Biochemist: The target is the peptidase C39 domain of LktB, the leukotoxin translocation ATP-binding protein of Mannheimia haemolytica.

Its sequence is: MEANHQRNDLGLVALTMLAQYHNISLNPEEIKHKFDLDGKGLSLTSWLLAAKSLALKAKHIKKEISRLHLVNLPALVWQDNGKHFLLVKVDTDNNRYLTYNLEQDAPQILSQDEFEACYQGQLILV

The starting minibinder, of 84 residues, is: MTEKEKEKEKEAEKKLERIYKSVKEYAELLKDDRNGSMLAFLLKKFLKKDMRENNVEKLKRIEEFFEWLENDLKEVLKRRAAEQ

Modelled complex:
């Protein structure tokens, strides 16, 4: 896990973005205060509790790469090292993954090799 | 930067402005379709950034996502026509 500064908590970034999409106001400082119990960023459990507190319907699932085309995307890809990102589309014709990089706040296309190198099998559907 | 590179940056800026206007329109048309509306939201968020730097690179980064958004819209409209 890289430095766990407030600016670099991609779980909080994702939650903020998803709340905005659903027209839900959130105060990132309040969410961090309530749910970031050790100051190292939101754990998976704390993230789900924070989402519930905002009335966001979130479901954590495990899904292998070969079945990602069946998932109702976009979804949050949860990473144990905190480098979460959004998976937007699976481009099976070109063996590519259309993602949104939360750290850069920008679209990013990942090759099969790049995606396989980081994907740990965990998604959050919101 | 060469004059050709400056011209490409200006052309990319104009394309980005047109794409942004389209994304806003498509977001409204897709508001009841989760996949399309979320893609439109993400593209709109990205396109709100300062467009004065690296417009050619920004365009390359989003143009395929925008094509997917256009395809999503076409599929939604076909589905709606078939459901009546």
């Amino acid at each position: 896990m890289e430095a766990n500064h407030q600016r670099n908590d991609l779980g909080l970034v994702a939650l903020t973005m998803l709340a905005q999409y659903h027209n839900i106001s959130l105060n990132p400082e309040e969410i961090k205060h309530k749910f970031d119990l050790d100051g190292k960023g939101l754990s998976l459990t704390s993230w789900l509790l924070a989402a519930k507190s905002l009335a966001l319907k979130a479901k954590h699932i495990k899904k292998e790469i070969s079945r990602l085309h069946l998932v109702n995307l976009p979804a949050l890809v949860w990473q144990d090292n905190g480098k979460h990102f959004l998976l937007v589309k699976v481009d099976t014709d070109n063996n590519r993954y259309l993602t949104y990089n939360l750290e850069q706040d920008a679209p990013q296309i990942l090759s099969q090799d790049e995606f396989e190198a980081c994907y740990q099998g965990q998604l959050i559907l919101v | 930067m060469t004059e050709k590179e400056k011209e490409k940056e200006k052309e990319a800026e104009k394309k980005l402005e047109r794409i942004y206007k389209s994304v806003k329109e498509y977001a409204e048309l897709l508001k009841d379709d989760r996949n399309g509306s979320m893609l439109a939201f993400l593209l709109k968020k990205f396109l709100k950034k300062d467009m004065r730097e690296n417009n050619v690179e920004k365009l390359k980064r989003i143009e395929e996502f925008f094509e997917w958004l256009e395809n999503d819209l076409k599929e939604v409209l076909k589905r709606r026509a078939a459901e009546q």

Where do they meet?

Structural biologist: The binder's second and third helices cover target residues in a helix (Met17, Gln20, Tyr21), in strands between Leu86 and Ile109, and in nearby loops. All structures and outcomes here are computed, so experiments might show something different.

Biochemist: The first candidate changes binder Met51 to Thr, in a loop with no stable target contact. What happens?

Structural biologist: The edit is predicted to strengthen binding and is kept. Thr51 makes no lasting contact either, but binder Leu39, Leu42 and Glu64 gain packing against target Val88, Met17 and Ile109, respectively, suggesting an indirect effect.

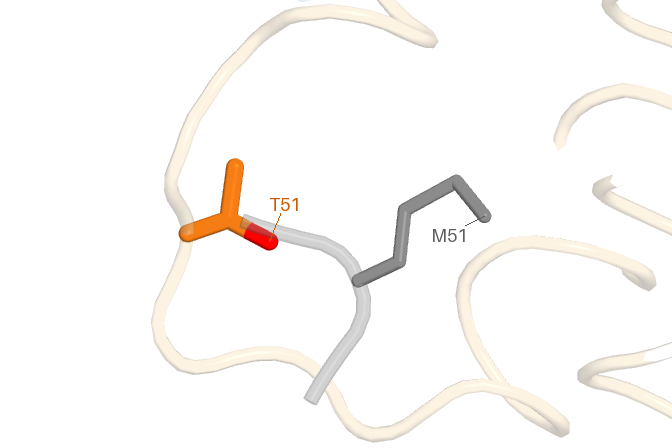
Binder Met51 to Thr, with the old side chain gray and the new orange; target residues, blue in close-ups, are too distant to appear. The close-ups each come from a single predicted structure, whose polar contacts are dashed; the text follows the consensus of the predictions, so the two can differ.

Biochemist: What about Ser37 to His, Lys49 to Ser and Phe65 to Leu? On the target, the serine hydrogen-bonds to Tyr21, the lysine engages Gln104 and Asp105, and the phenylalanine covers Leu98, Thr99 and Pro107 through Ile109.

Structural biologist: Against the best design so far, they are predicted to weaken binding and are dropped. His37 keeps the hydrogen bond, but Ser49 loses a salt bridge, Leu65 covers less, and binder Glu64 nears the like-charged target Asp91. Any of these could contribute.

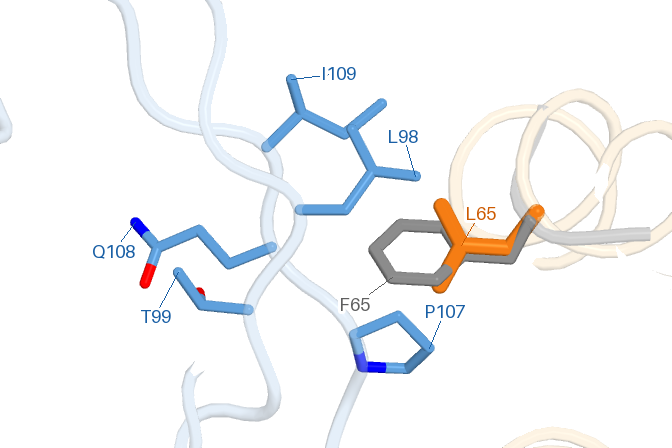
Binder Phe65 to Leu, beside target Leu98, Pro107 and Ile109.

Biochemist: Take Arg34 to Trp, Ser37 to His, Met38 to Gln and Leu39 to Tyr, in the second helix. Arg34 hydrogen-bonds to the target backbone at Asn72, Leu73, Pro74 and Val126, while the others collectively touch target Tyr21, Pro74 and Val88.

Structural biologist: This set is computed to be strongly unfavorable and is discarded. The binder cannot be placed reliably, so contacts offer no explanation.

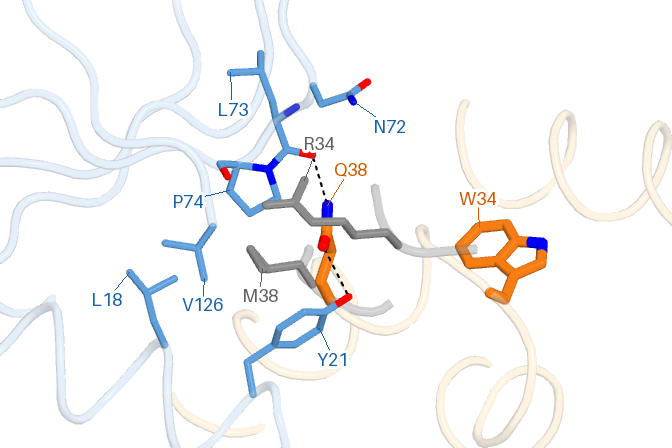
Binder Met38 to Gln and Arg34 to Trp, with target Tyr21, Pro74 and Val126.

Biochemist: And Arg34 to Pro, Lys45 to Arg and Phe65 to Ala? Lys45 lies against target Met17 and pairs with Asp105; the other two have the contacts already described.

Structural biologist: Predicted binding is about the same, so none is kept. Pro34 loses the backbone bonds, Arg45 preserves the lysine's contacts, and Ala65 touches only target Pro107. New packing by binder Leu39, Leu43 and Trp68 may compensate.

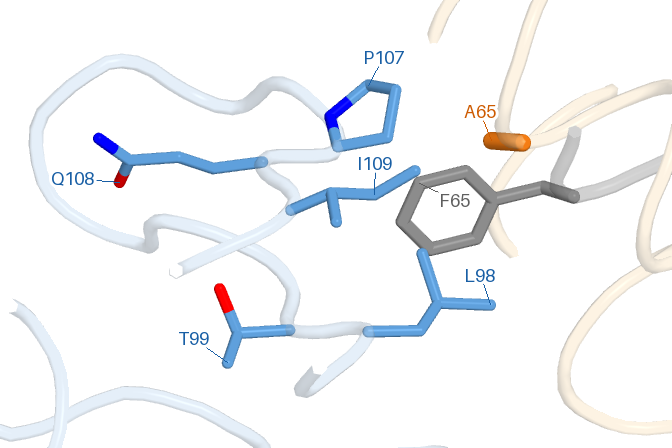
Binder Phe65 to Ala, near target Leu98, Pro107 and Ile109.

Biochemist: Suppose Lys45 to Arg and Lys49 to Ser join Leu39 to Gln and Asn54 to Thr. Both lysines pair with target Asp105, Leu39 touches target Val88, and loop residue Asn54 has no regular partner.

Structural biologist: That is predicted to be slightly helpful, and all four carry forward. Arg45 keeps the salt bridge and adds a hydrogen bond to target Gln20, perhaps offsetting the bonds lost at Ser49. Gln39 still meets target Val88, and binder Asn35 gains contacts, but no single edit can take the credit.

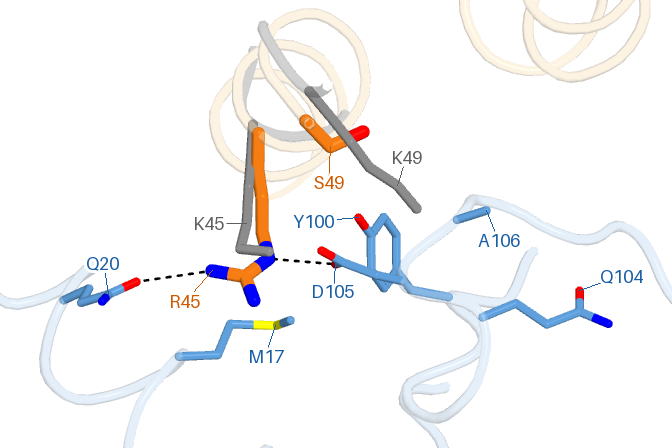
Binder Lys45 to Arg and Lys49 to Ser, with target Met17, Gln20 and Asp105.

Biochemist: In the third helix, Trp68 rests on target Lys89, Asp91 and Leu98. How does Trp68 to Phe fare?

Structural biologist: It is predicted to be harmless, but offers no gain and is not adopted. Phe68 touches the same residues, so a smaller ring apparently suffices.

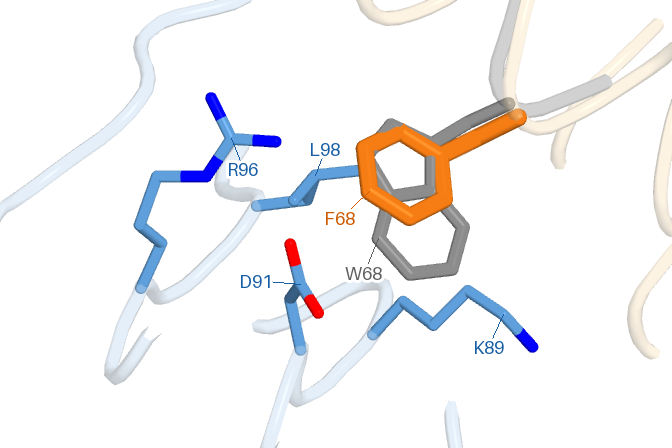
Binder Trp68 to Phe, beside target Lys89, Asp91 and Leu98.

Biochemist: Consider Lys8 to Ala, Arg34 to Lys, Met38 to Ile and Arg61 to Ile. Lys8 is outside the interface, Arg34 holds the target backbone, Met38 touches target Tyr21 and Pro74, and Arg61 hydrogen-bonds to target Gln104 and Pro107.

Structural biologist: Computed binding hardly moves, and the set is left behind. Ile38 keeps the packing, Lys34 bonds only to target Val126, and Ile61 merely grazes the surface. The arginines' lost hydrogen bonds may therefore be worth little.

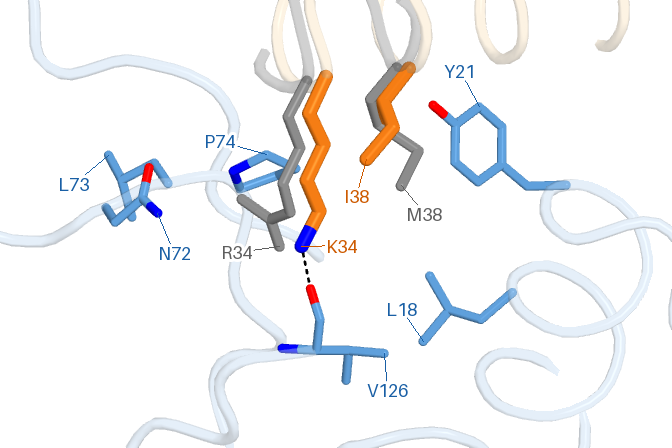
Binder Arg34 to Lys and Met38 to Ile, with target Tyr21, Pro74 and Val126.

Biochemist: What of Arg45 to His, where the arginine meets target Met17, Gln20 and Asp105?

Structural biologist: It is computed to be neutral, so arginine stays. His45 lies against target Met17 and hydrogen-bonds to Asp105, which may substitute for the salt bridge.

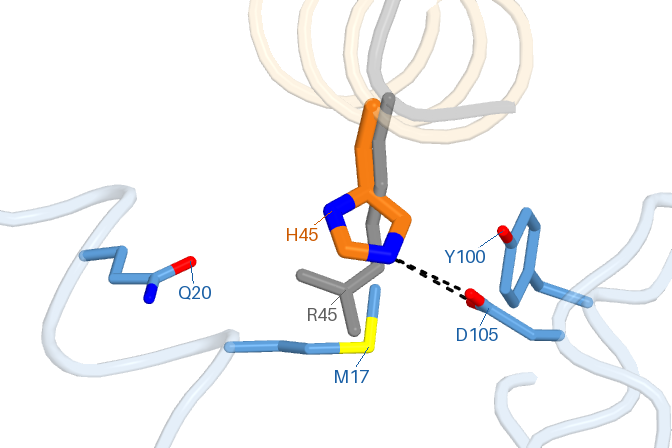
Binder Arg45 to His, near target Met17, Gln20 and Asp105.

Biochemist: Next are Met38 to Phe, Phe41 to Lys, Leu42 to Ile and Glu64 to Met. On the target, the methionine touches Tyr21 and Pro74; the phenylalanine Met17, Gln20 and Tyr21; the leucine Leu86 and Tyr100; and the glutamate Arg96 and Ile109.

Structural biologist: Together they are predicted to be harmful and are dropped. Phe38 reaches more hydrophobic surface and Ile42 meets target Val88 and Tyr100, but Lys41 and Met64 make only glancing contact. Losing the aromatic cover over the target helix is one plausible cause.

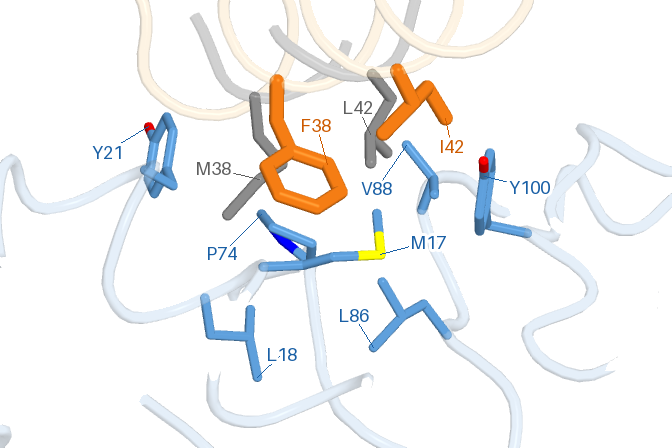
Binder Met38 to Phe and Leu42 to Ile, with target Tyr21, Leu86, Val88 and Tyr100.

Biochemist: And Trp68 to Arg, replacing the ring over target Lys89, Asp91 and Leu98?

Structural biologist: Predicted binding is essentially unchanged, and tryptophan remains. Arg68 forms salt bridges with target Asp91 and Asp93 but approaches the positive Lys89, so attraction and repulsion may cancel.

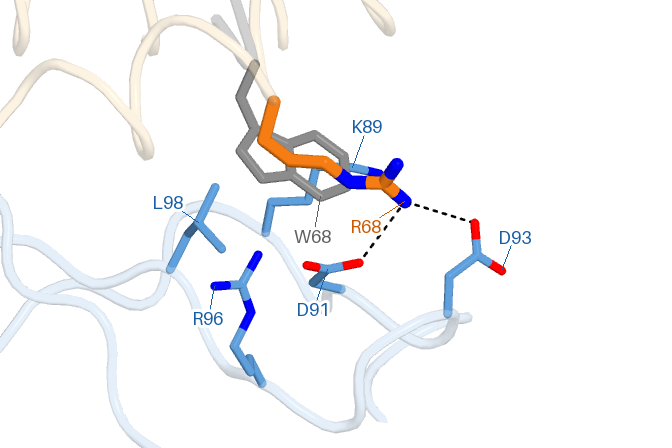
Binder Trp68 to Arg, beside target Lys89, Asp91 and Asp93.

Biochemist: How about Met38 to Ile, Phe46 to Met, Glu64 to Trp and Trp68 to Asn? Phe46 sits on target Ala106 and Pro107, and the others have their earlier contacts.

Structural biologist: The candidate is computed to be unfavorable and is set aside. Ile38, Met46 and Trp64 all find packing, but Asn68 covers less despite bonding to target Lys89, and binder Arg45 and Arg61 lose existing hydrogen bonds. A short side chain at 68 may be costly, though that edit is not isolated.

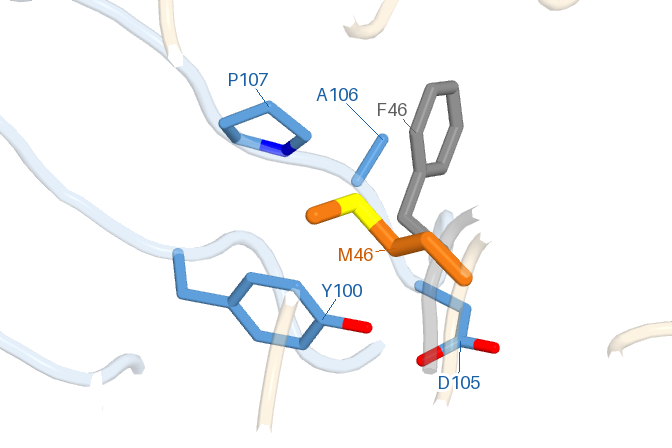
Binder Phe46 to Met, near target Tyr100, Ala106 and Pro107.

Biochemist: Binder Asp72 forms a salt bridge with target Lys89. What does Asp72 to Thr do?

Structural biologist: It is predicted to be harmless, without earning a place. Thr72 hydrogen-bonds to the same lysine, suggesting that the charge is dispensable.

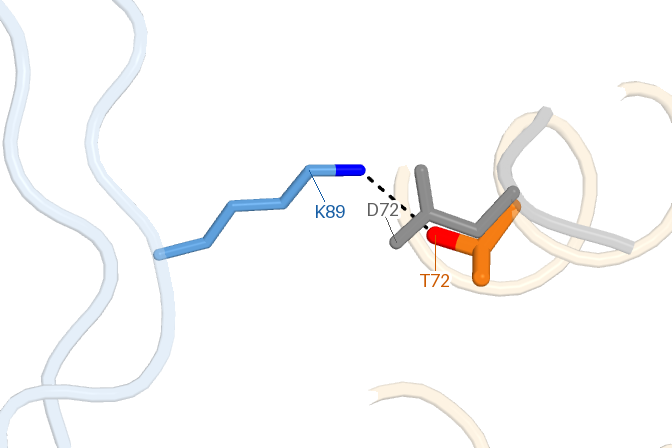
Binder Asp72 to Thr, beside target Lys89.

Biochemist: What if Asp72 to Thr, again facing that lysine, comes with Arg18 to Lys and Ile62 to Ala, at positions currently without stable target contacts?

Structural biologist: The trio is predicted to strengthen binding slightly and is kept. Thr72 only brushes the lysine, and Lys18 and Ala62 stay out of contact. Binder Trp68 extends onto target Arg96 and Ile109, which may outweigh binder Glu64 losing its salt bridge.

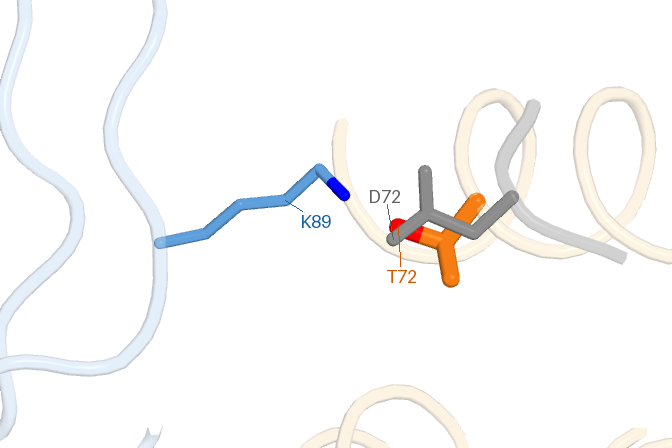
Binder Asp72 to Thr in the combined candidate, with target Lys89.

Biochemist: Binder Phe65 now touches target Leu98 and Pro107. What about Phe65 to Ala alone?

Structural biologist: This is computed to be slightly favorable and carries forward. Ala65 retains target Pro107, while binder Trp68 adds target Tyr97. In this background, less bulk may let the third helix settle better.

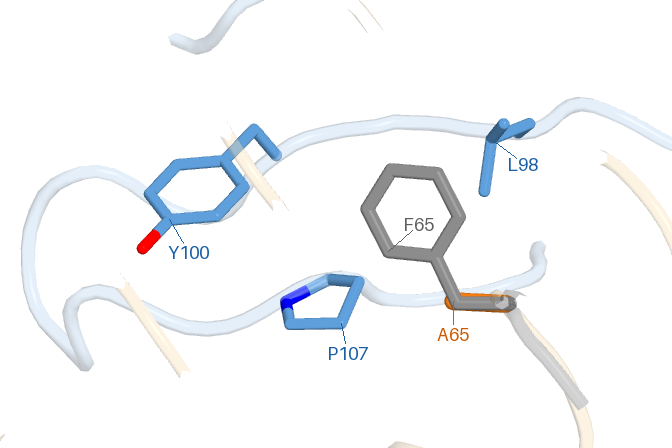
Binder Phe65 to Ala, with target Leu98, Tyr100 and Pro107.

Biochemist: And Arg34 to Met, replacing the side chain bonded to the backbone of the target's loops?

Structural biologist: The edit is predicted to be neutral and is not retained. Met34 only skims target Tyr21 and Val126, again suggesting that those bonds add little overall.

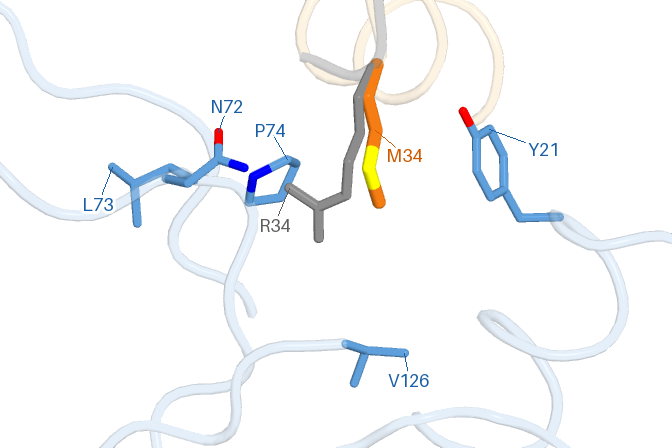
Binder Arg34 to Met, near target Tyr21, Asn72, Pro74 and Val126.

Biochemist: Binder Ser37 both hydrogen-bonds to and leans on target Tyr21. What follows from Ser37 to Asn?

Structural biologist: Computed binding stays about level, so serine remains. Asn37 loses the packing but keeps the hydrogen bond, which may be enough.

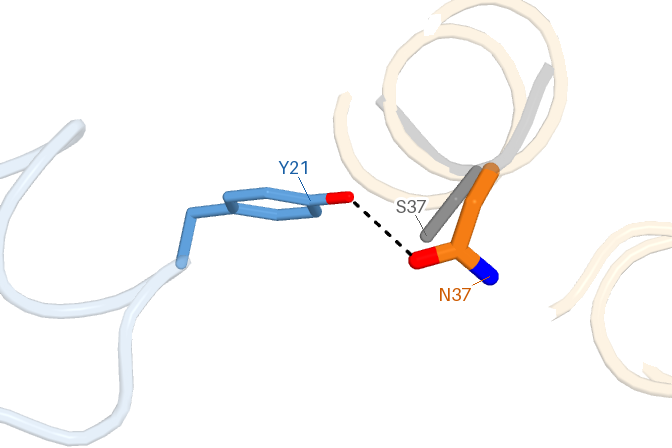
Binder Ser37 to Asn, beside target Tyr21.

Biochemist: Which design is best overall?

Structural biologist: It carries Arg18 to Lys, Leu39 to Gln, Lys45 to Arg, Lys49 to Ser, Met51 to Thr, Asn54 to Thr, Ile62 to Ala, Phe65 to Ala and Asp72 to Thr. Together these are predicted to strengthen binding greatly over the start, with a confidently modelled interface.

Its sequence is: MTEKEKEKEKEAEKKLEKIYKSVKEYAELLKDDRNGSMQAFLLKRFLKSDTRETNVEKLKRAEEAFEWLENTLKEVLKRRAAEQ

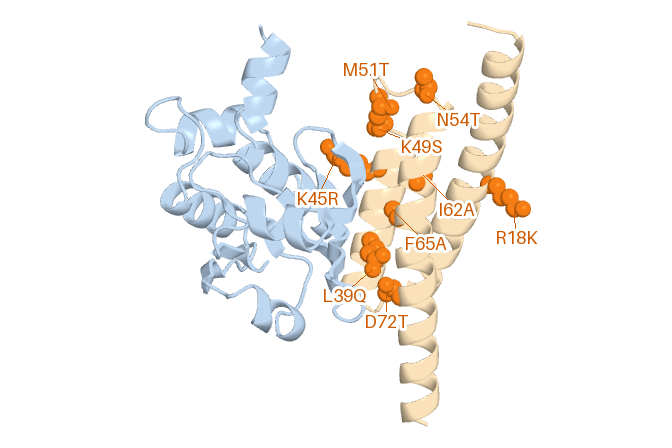
The final complex, with the target pale blue, the binder pale orange and side chains differing from the start as orange spheres.

Biochemist: So what does this target want from a binder?

Structural biologist: The predictions favor a hydrophobic face on the second helix: binder Met38 and Phe41 around target Tyr21, Leu42 against target Leu86 and Tyr100, and Phe46 on target Ala106 and Pro107. Alongside it, binder position 37 suits a small hydrogen-bonding residue, and 45 suits one that can bond to target Asp105.

On the third helix, they favor a large side chain at 68, whether Trp, Phe or Arg, across target Asp91 and Leu98, and slightly prefer Ala to Phe at 65. Binder Arg34 appears replaceable despite its hydrogen bonds, as does the charge at 72.

They argue against combinations that put polar residues at binder positions 38 or 41, or shorten 68 to Asn, although each of those warnings rests on several edits made together.